Interviewer: The target is a HEPN domain-containing protein: MIDPYRRGWALRYLREAKAELEAARKMPYMAPSLILEAIRKARNAIYYSLGEPAFIENVVRENIEKPQAGNDPILKCLVEIEEMLQQLAQLEEVNEEKAMKQADSLIQLASEIVEAVIGEKVEE

The starting nanobody, numbered sequentially, is: QVQLVESGGGSVQAGGSLRLSCAASGVTGRILYMGWFRQAPGKQREFVAAIFGSSGTPYYADSVKGRFTITRDNAKNTMYLQMDSLKPEDTAVYYCNASIAGGGGGLEDYWGQGTQVTVSS

The two are predicted to dock like this:
Amino acid sequence: MIDPYRRGWALRYLREAKAELEAARKMPYMAPSLILEAIRKARNAIYYSLGEPAFIENVVRENIEKPQAGNDPILKCLVEIEEMLQQLAQLEEVNEEKAMKQADSLIQLASEIVEAVIGEKVEE
Amino acid sequence: QVQLVESGGGSVQAGGSLRLSCAASGVTGRILYMGWFRQAPGKQREFVAAIFGSSGTPYYADSVKGRFTITRDNAKNTMYLQMDSLKPEDTAVYYCNASIAGGGGGLEDYWGQGTQVTVSS
């Protein structure tokens, strides 16, 4: 059961991620930063929906450092999101079209995860 | 009640291909993901692949990446696993798995009965 604090932050991060991605479409000179921040906020929305964010982050980091067979599919999903963030953060020049598609897909996935966990549809 | 029914298992020589199917019925909640796990004799059950959300975002275990492809038909609530370039180490019972949202929140996991895949040298 998700508590009101974590539920509130999960929903807020999701809305902010959507807004930042839309801003990236309108402001090309800021797009790389906005895209990366949108991805981070979508990840954070997932973290808050699943549990204490610091704990979830530690589990993900440990799995990146010491991968294990038999992993939970949600954990595998979170690990791959973190790897994508690390790759994007290291690029000197971001392919904006590709990064925009990655962010858009991640925000959609994050919405579906948050909705499933909280038992409510996330509306406009 | 939710039921997951696997099909498509069998025997094949190394380098061959198989396609597994998993049909979900009785689903009243939202499916967060459907996936495949496998268990070889004497080993722990391990993750193979999963497909998330309505957009169908796939994730794979490292040992099968590039050889296996997971897809889903949302209209039929049916998931497929295309297994190419099969190796003897892929021999296992393959289990369909789904994580489905309850009406009041939270996730419930469902499992199929399993289908045998045997890859001979």

Designer: All structures and outcomes here are computed predictions, with nothing measured in a lab.

Interviewer: What do F52L and G53I do in the binder's CDR2?

Designer: F52 rests against target P73, I74, C77 and L109, while G53 grazes E112. The variant is predicted to impair binding. The nanobody docks differently, with L52 on target M30 and L34 and I53 lacking a steady partner. The aromatic ring may help anchor the original pose.

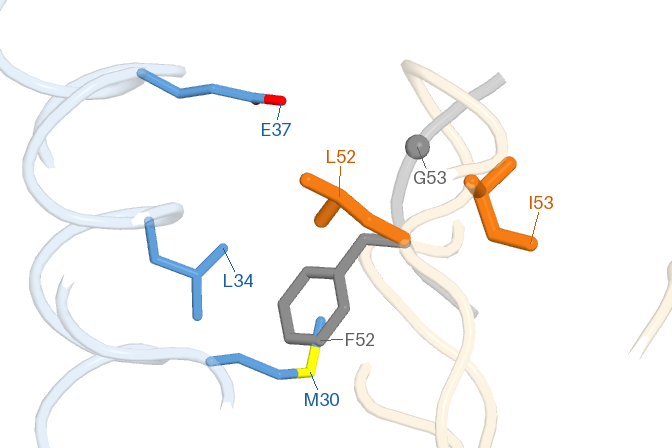
F52L and G53I near target M30, L34 and E37, with the old binder overlaid on the new pose (old side chains gray, new orange, target blue). Only one of the repeated predictions is pictured each time, with dashes for its possible hydrogen bonds; a bond that most other predictions lack is treated as absent in the text.

Interviewer: What about Y33F with S55G?

Designer: Y33, in CDR1, covers target P73 and I74, and S55, in CDR2, brushes Q108 and E112. Predicted binding is greatly impaired. No reliable pose emerges, so blaming the lost hydroxyls or a looser loop is guesswork.

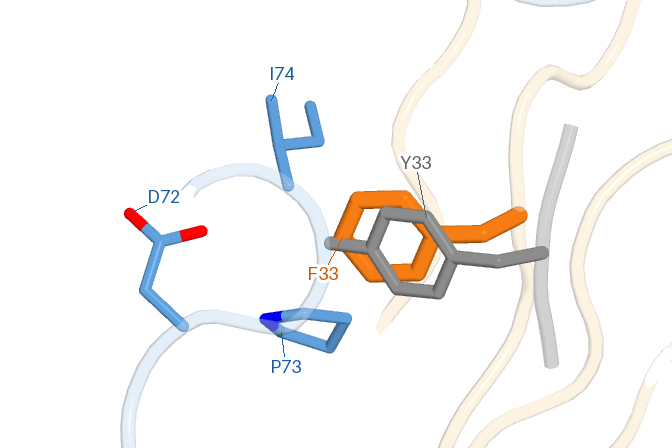
Y33F beside target D72, P73 and I74.

Interviewer: And F52A with G53Q?

Designer: These replace the ring on the target's patch around I74 and the glycine near its E112. They are expected to impair binding severely. The complex is uncertain, but alanine probably leaves that hydrophobic patch poorly covered.

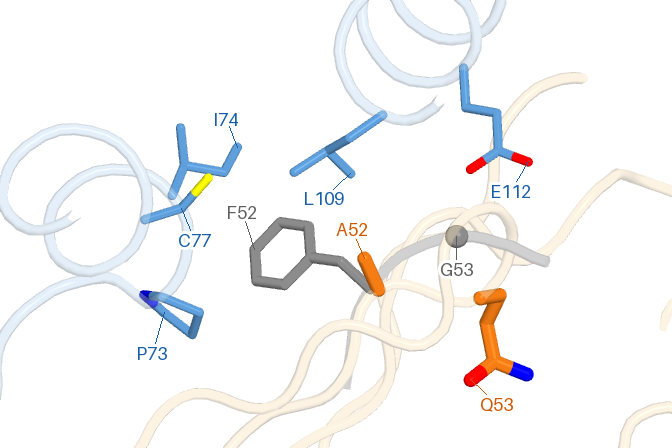
F52A and G53Q overlaid on the earlier pose, with target P73, I74, C77, L109 and E112.

Interviewer: How does L32I with A50Y fare?

Designer: CDR1's L32 touches target I74 and I113, and CDR2's A50 touches P73. Modelled binding is much impaired, with no dependable pose. Isoleucine branches closer to the backbone and tyrosine is far larger than alanine, so either might fit badly.

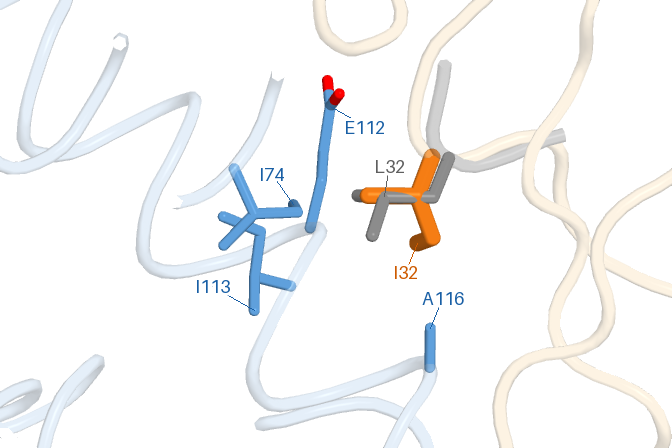
L32I among target I74, E112, I113 and A116.

Interviewer: What happens with S54K and D109Q?

Designer: S54, in CDR2, hydrogen-bonds to target E112 through backbone and side chain, while CDR3's D109 has no stable contact. The pair is predicted to improve binding and becomes the reference. K54 keeps the backbone bond and binder S55 gains bonds to E112, although CDR3 loses contacts with target A116 and V117. Both swaps make the binder more positive, which may suit this acidic stretch.

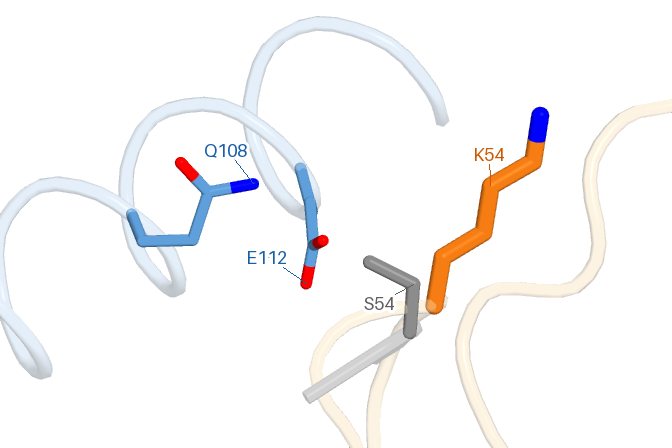
S54K beside target Q108 and E112.

Interviewer: And Y59M with G106F?

Designer: CDR2's Y59 lies against target K76, C77 and E80, while CDR3's G106 now has no steady partner. This variant impairs predicted binding. M59 reaches target P73, K76 and C77 but misses E80, and F106 finds nothing lasting. Binder R30 also loses its salt bridge to target E115, so the cost may be shared.

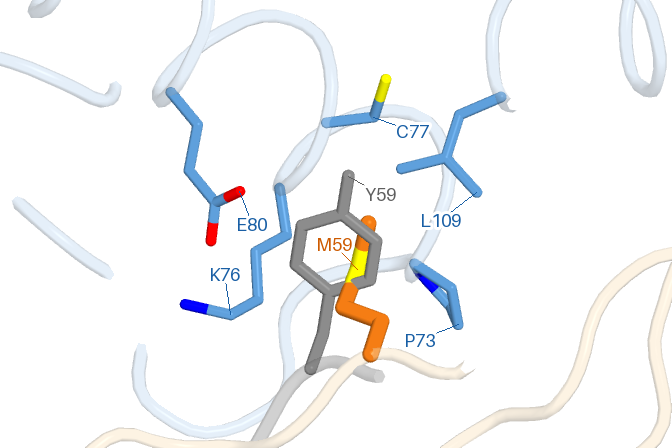
Y59M with target P73, K76, C77, E80 and L109.

Interviewer: What of L32P with Y59W?

Designer: L32 sits against target I74, I113 and A116, and Y59 against K76, C77 and E80. Binding is predicted to be heavily impaired, and no trustworthy complex forms. Proline could distort CDR1, or tryptophan could crowd its site.

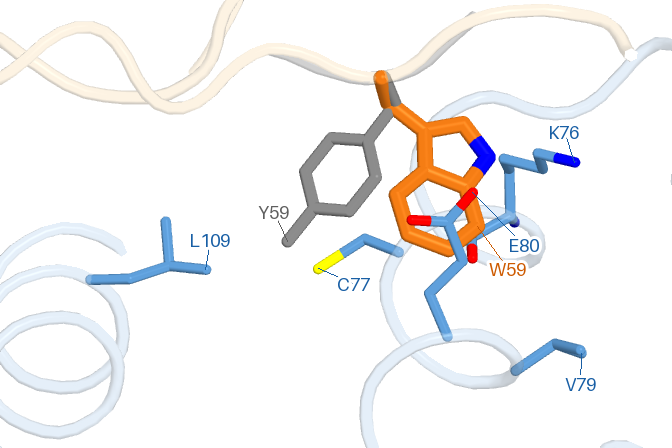
Y59W overlaid on the earlier pose, near target K76, C77, E80 and L109.

Interviewer: How about R30Q with G53S?

Designer: CDR1's R30 forms a salt bridge with target E115 and touches A116, while G53 only skims E112. Computed binding improves, making this the reference. Q30 has no steady contact, but S53 adds a backbone hydrogen bond to target E112, which binder L32 now touches too. Those gains may outweigh the lost salt bridge.

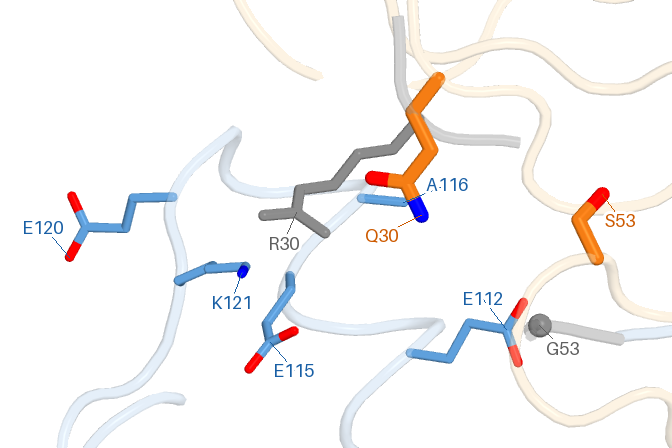
R30Q and G53S with target E112, E115 and A116.

Interviewer: What do Y59H and G106T do?

Designer: In this reference, Y59 contacts target K76, C77 and L109 and hydrogen-bonds to E80, while G106 bonds backbone to backbone with target V117. The swaps are predicted to impair binding sharply, leaving the pose unresolved. Histidine may fall short of E80, or threonine may resist a backbone shape that glycine allows.

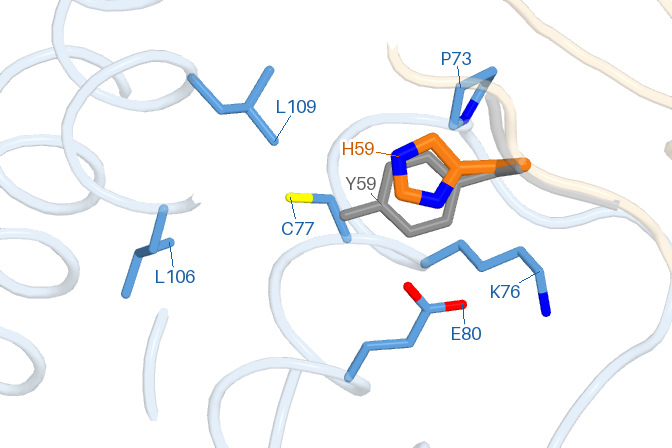
Y59H near target K76, C77, E80 and L109.

Interviewer: And S55T with P58T, both in CDR2?

Designer: S55 hydrogen-bonds to target E112, and P58 makes no lasting contact. This variant is predicted to improve binding and takes over as the reference. T55 preserves the bonds and also nestles against target Q108 and E112, plausibly through its extra methyl group. T58 has no steady partner, though it could influence loop shape.

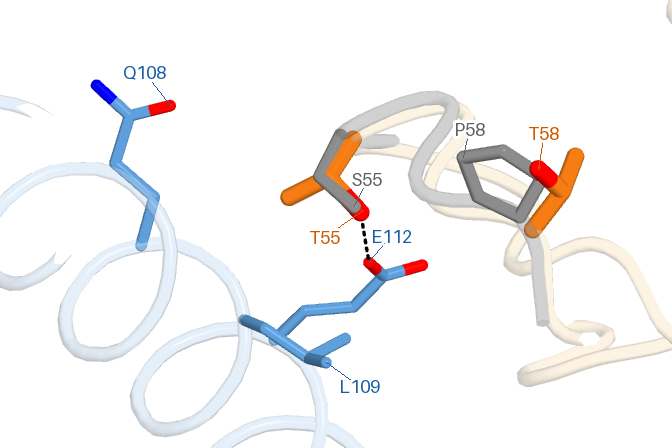
S55T and P58T with target Q108, L109 and E112.

Interviewer: What happens when L32I accompanies Y33F?

Designer: L32 touches target I74, E112, I113 and A116, and Y33 touches P73 and I74. A large impairment of binding is predicted. F33 keeps its partners, but I32 retains only A116, and CDR3 loses contacts with target A116 and V117. That suggests leucine's shape matters, without clearing Y33F.

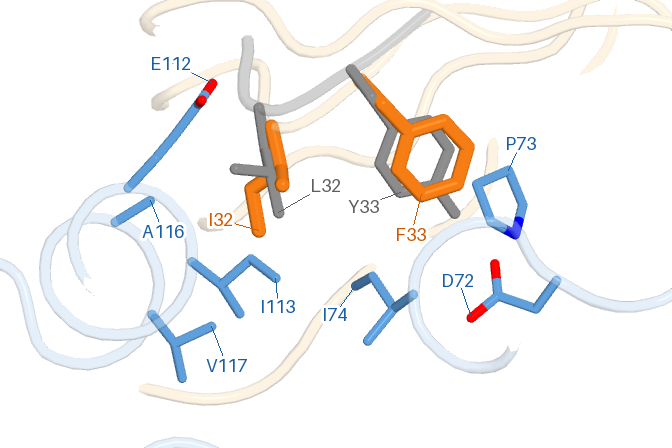
L32I and Y33F with target P73, I74, E112, I113 and A116.

Interviewer: And L32I with Y59R?

Designer: L32 starts with those same partners, and Y59 with target K76, C77, L109 and E80. Expected binding is strongly impaired. R59 touches C77 and forms a salt bridge with E80, yet I32 again keeps only A116 and the same CDR3 contacts vanish. The repetition points toward isoleucine, although no variant isolates it.

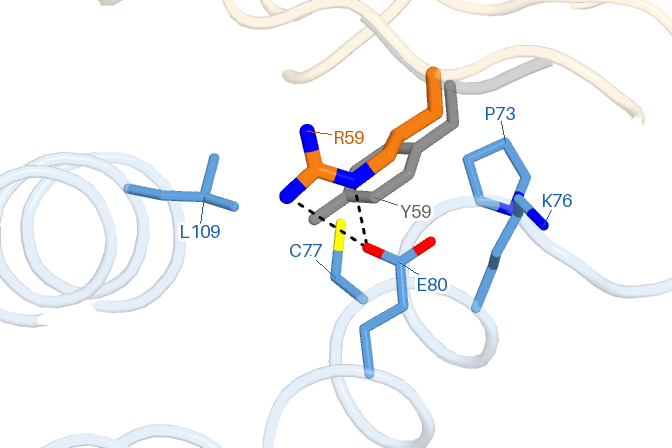
Y59R beside target K76, C77, E80 and L109.

Interviewer: What about T57F with Y59E?

Designer: CDR2's T57 leans on target L109, as does Y59, which also reaches K76, C77 and E80. Predicted binding is essentially unchanged, so the reference stays. F57 covers C77 and L109, while E59 keeps K76 and C77 but brings a negative charge near E80. Added hydrophobic contact, and a new backbone bond from binder G104 to target M1, may offset the repulsion.

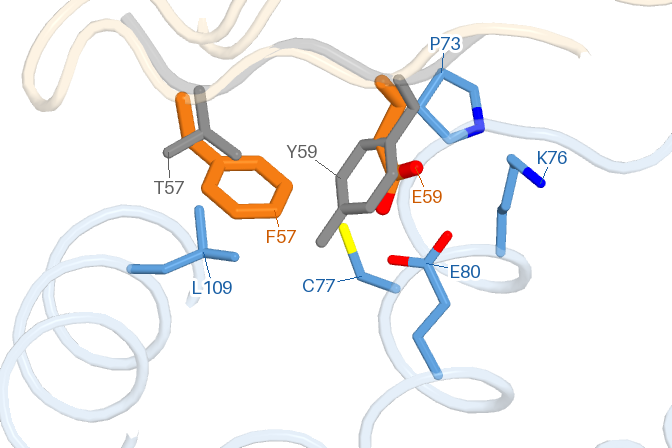
T57F and Y59E with target K76, C77, E80 and L109.

Interviewer: How do K54E and G106A fare?

Designer: K54 bonds to target E112 and now forms a salt bridge with E115, while G106 bonds to the backbone of target V117. Together the swaps greatly impair modelled binding. No credible pose remains, but glutamate would plausibly repel both acidic residues, and alanine might strain CDR3.

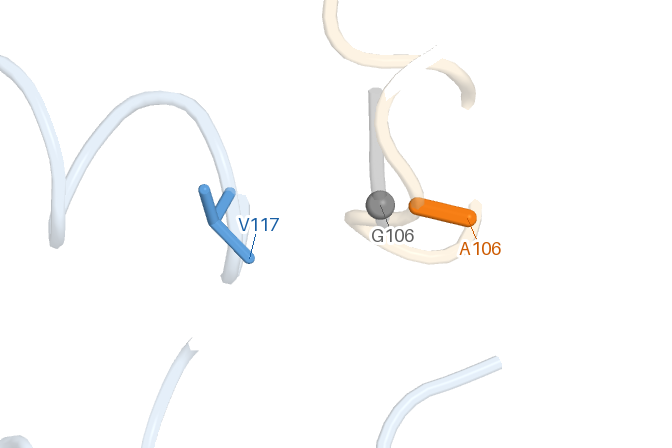
G106A overlaid on the earlier pose, beside target V117.

Interviewer: And Y33M with Y59T?

Designer: Y33 covers target P73 and I74, while Y59 spans K76, C77, L109 and E80. This is predicted to impair binding severely. M33 keeps only P73, and T59 only a hydrogen bond to E80. Removing both rings probably sacrifices too much hydrophobic contact.

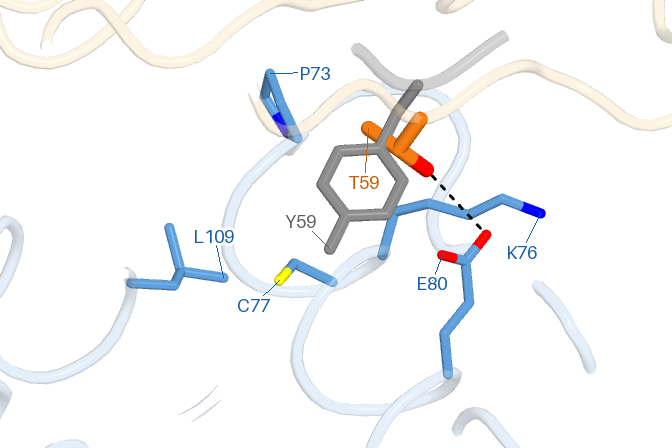
Y59T near target K76, C77, E80 and L109.

Interviewer: What of Y33F with T55M?

Designer: Y33 lies on target P73 and I74, and T55 touches Q108 and bonds to E112. Computed binding is badly impaired, with no reliable placement. Methionine cannot replace threonine's hydroxyl bond, and the tyrosine hydroxyl may matter too, though its contacts don't show why.

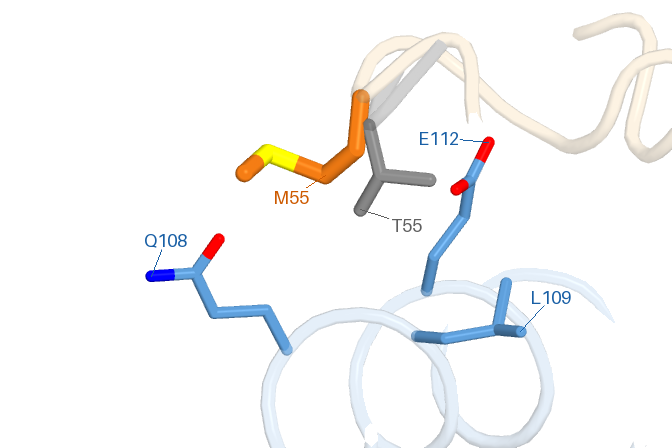
T55M overlaid on the earlier pose, with target Q108, L109 and E112.

Interviewer: And Y33W with Y59W?

Designer: These tyrosines meet target P73 and I74, and K76, C77, E80 and L109, respectively. The swaps are expected to impair binding greatly. The pose is uncertain, but the larger rings may not fit.

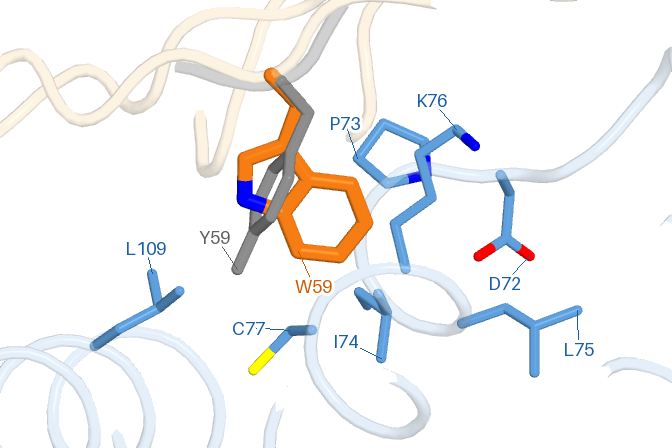
Y59W overlaid on the earlier pose, near target P73, K76, C77 and L109.

Interviewer: Which design comes out best overall?

Designer: The one carrying R30Q, G53S, S54K, S55T, P58T and D109Q, with predicted binding far improved over the start: QVQLVESGGGSVQAGGSLRLSCAASGVTGQILYMGWFRQAPGKQREFVAAIFSKTGTTYYADSVKGRFTITRDNAKNTMYLQMDSLKPEDTAVYYCNASIAGGGGGLEQYWGQGTQVTVSS

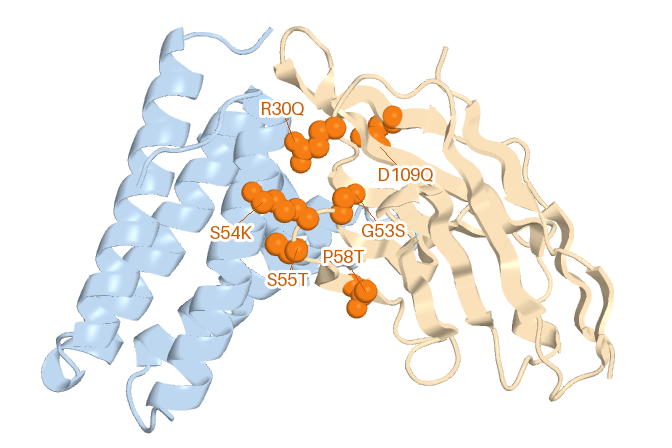
The final complex, with the target pale blue, the binder pale orange and changed side chains as orange spheres.

Interviewer: What does this target want from a binder?

Designer: The predictions favor hydrophobic cover over target P73, I74, L109 and I113, supplied by binder L32, Y33 and F52. They also favor hydrogen bonds to target E112 from binder S53, K54 and T55, with the lysine's positive charge near target E115. Binder Y59 combines contact at target K76 and C77 with a bond to E80, and binder G106 meets the backbone of target V117.

Because the swaps come in pairs, individual blame is tentative. Still, the predictions argue against isoleucine or proline at binder position 32, replacing Y33, shrinking F52, negative charge at 54, and added bulk at 50, 55, 59 or 106.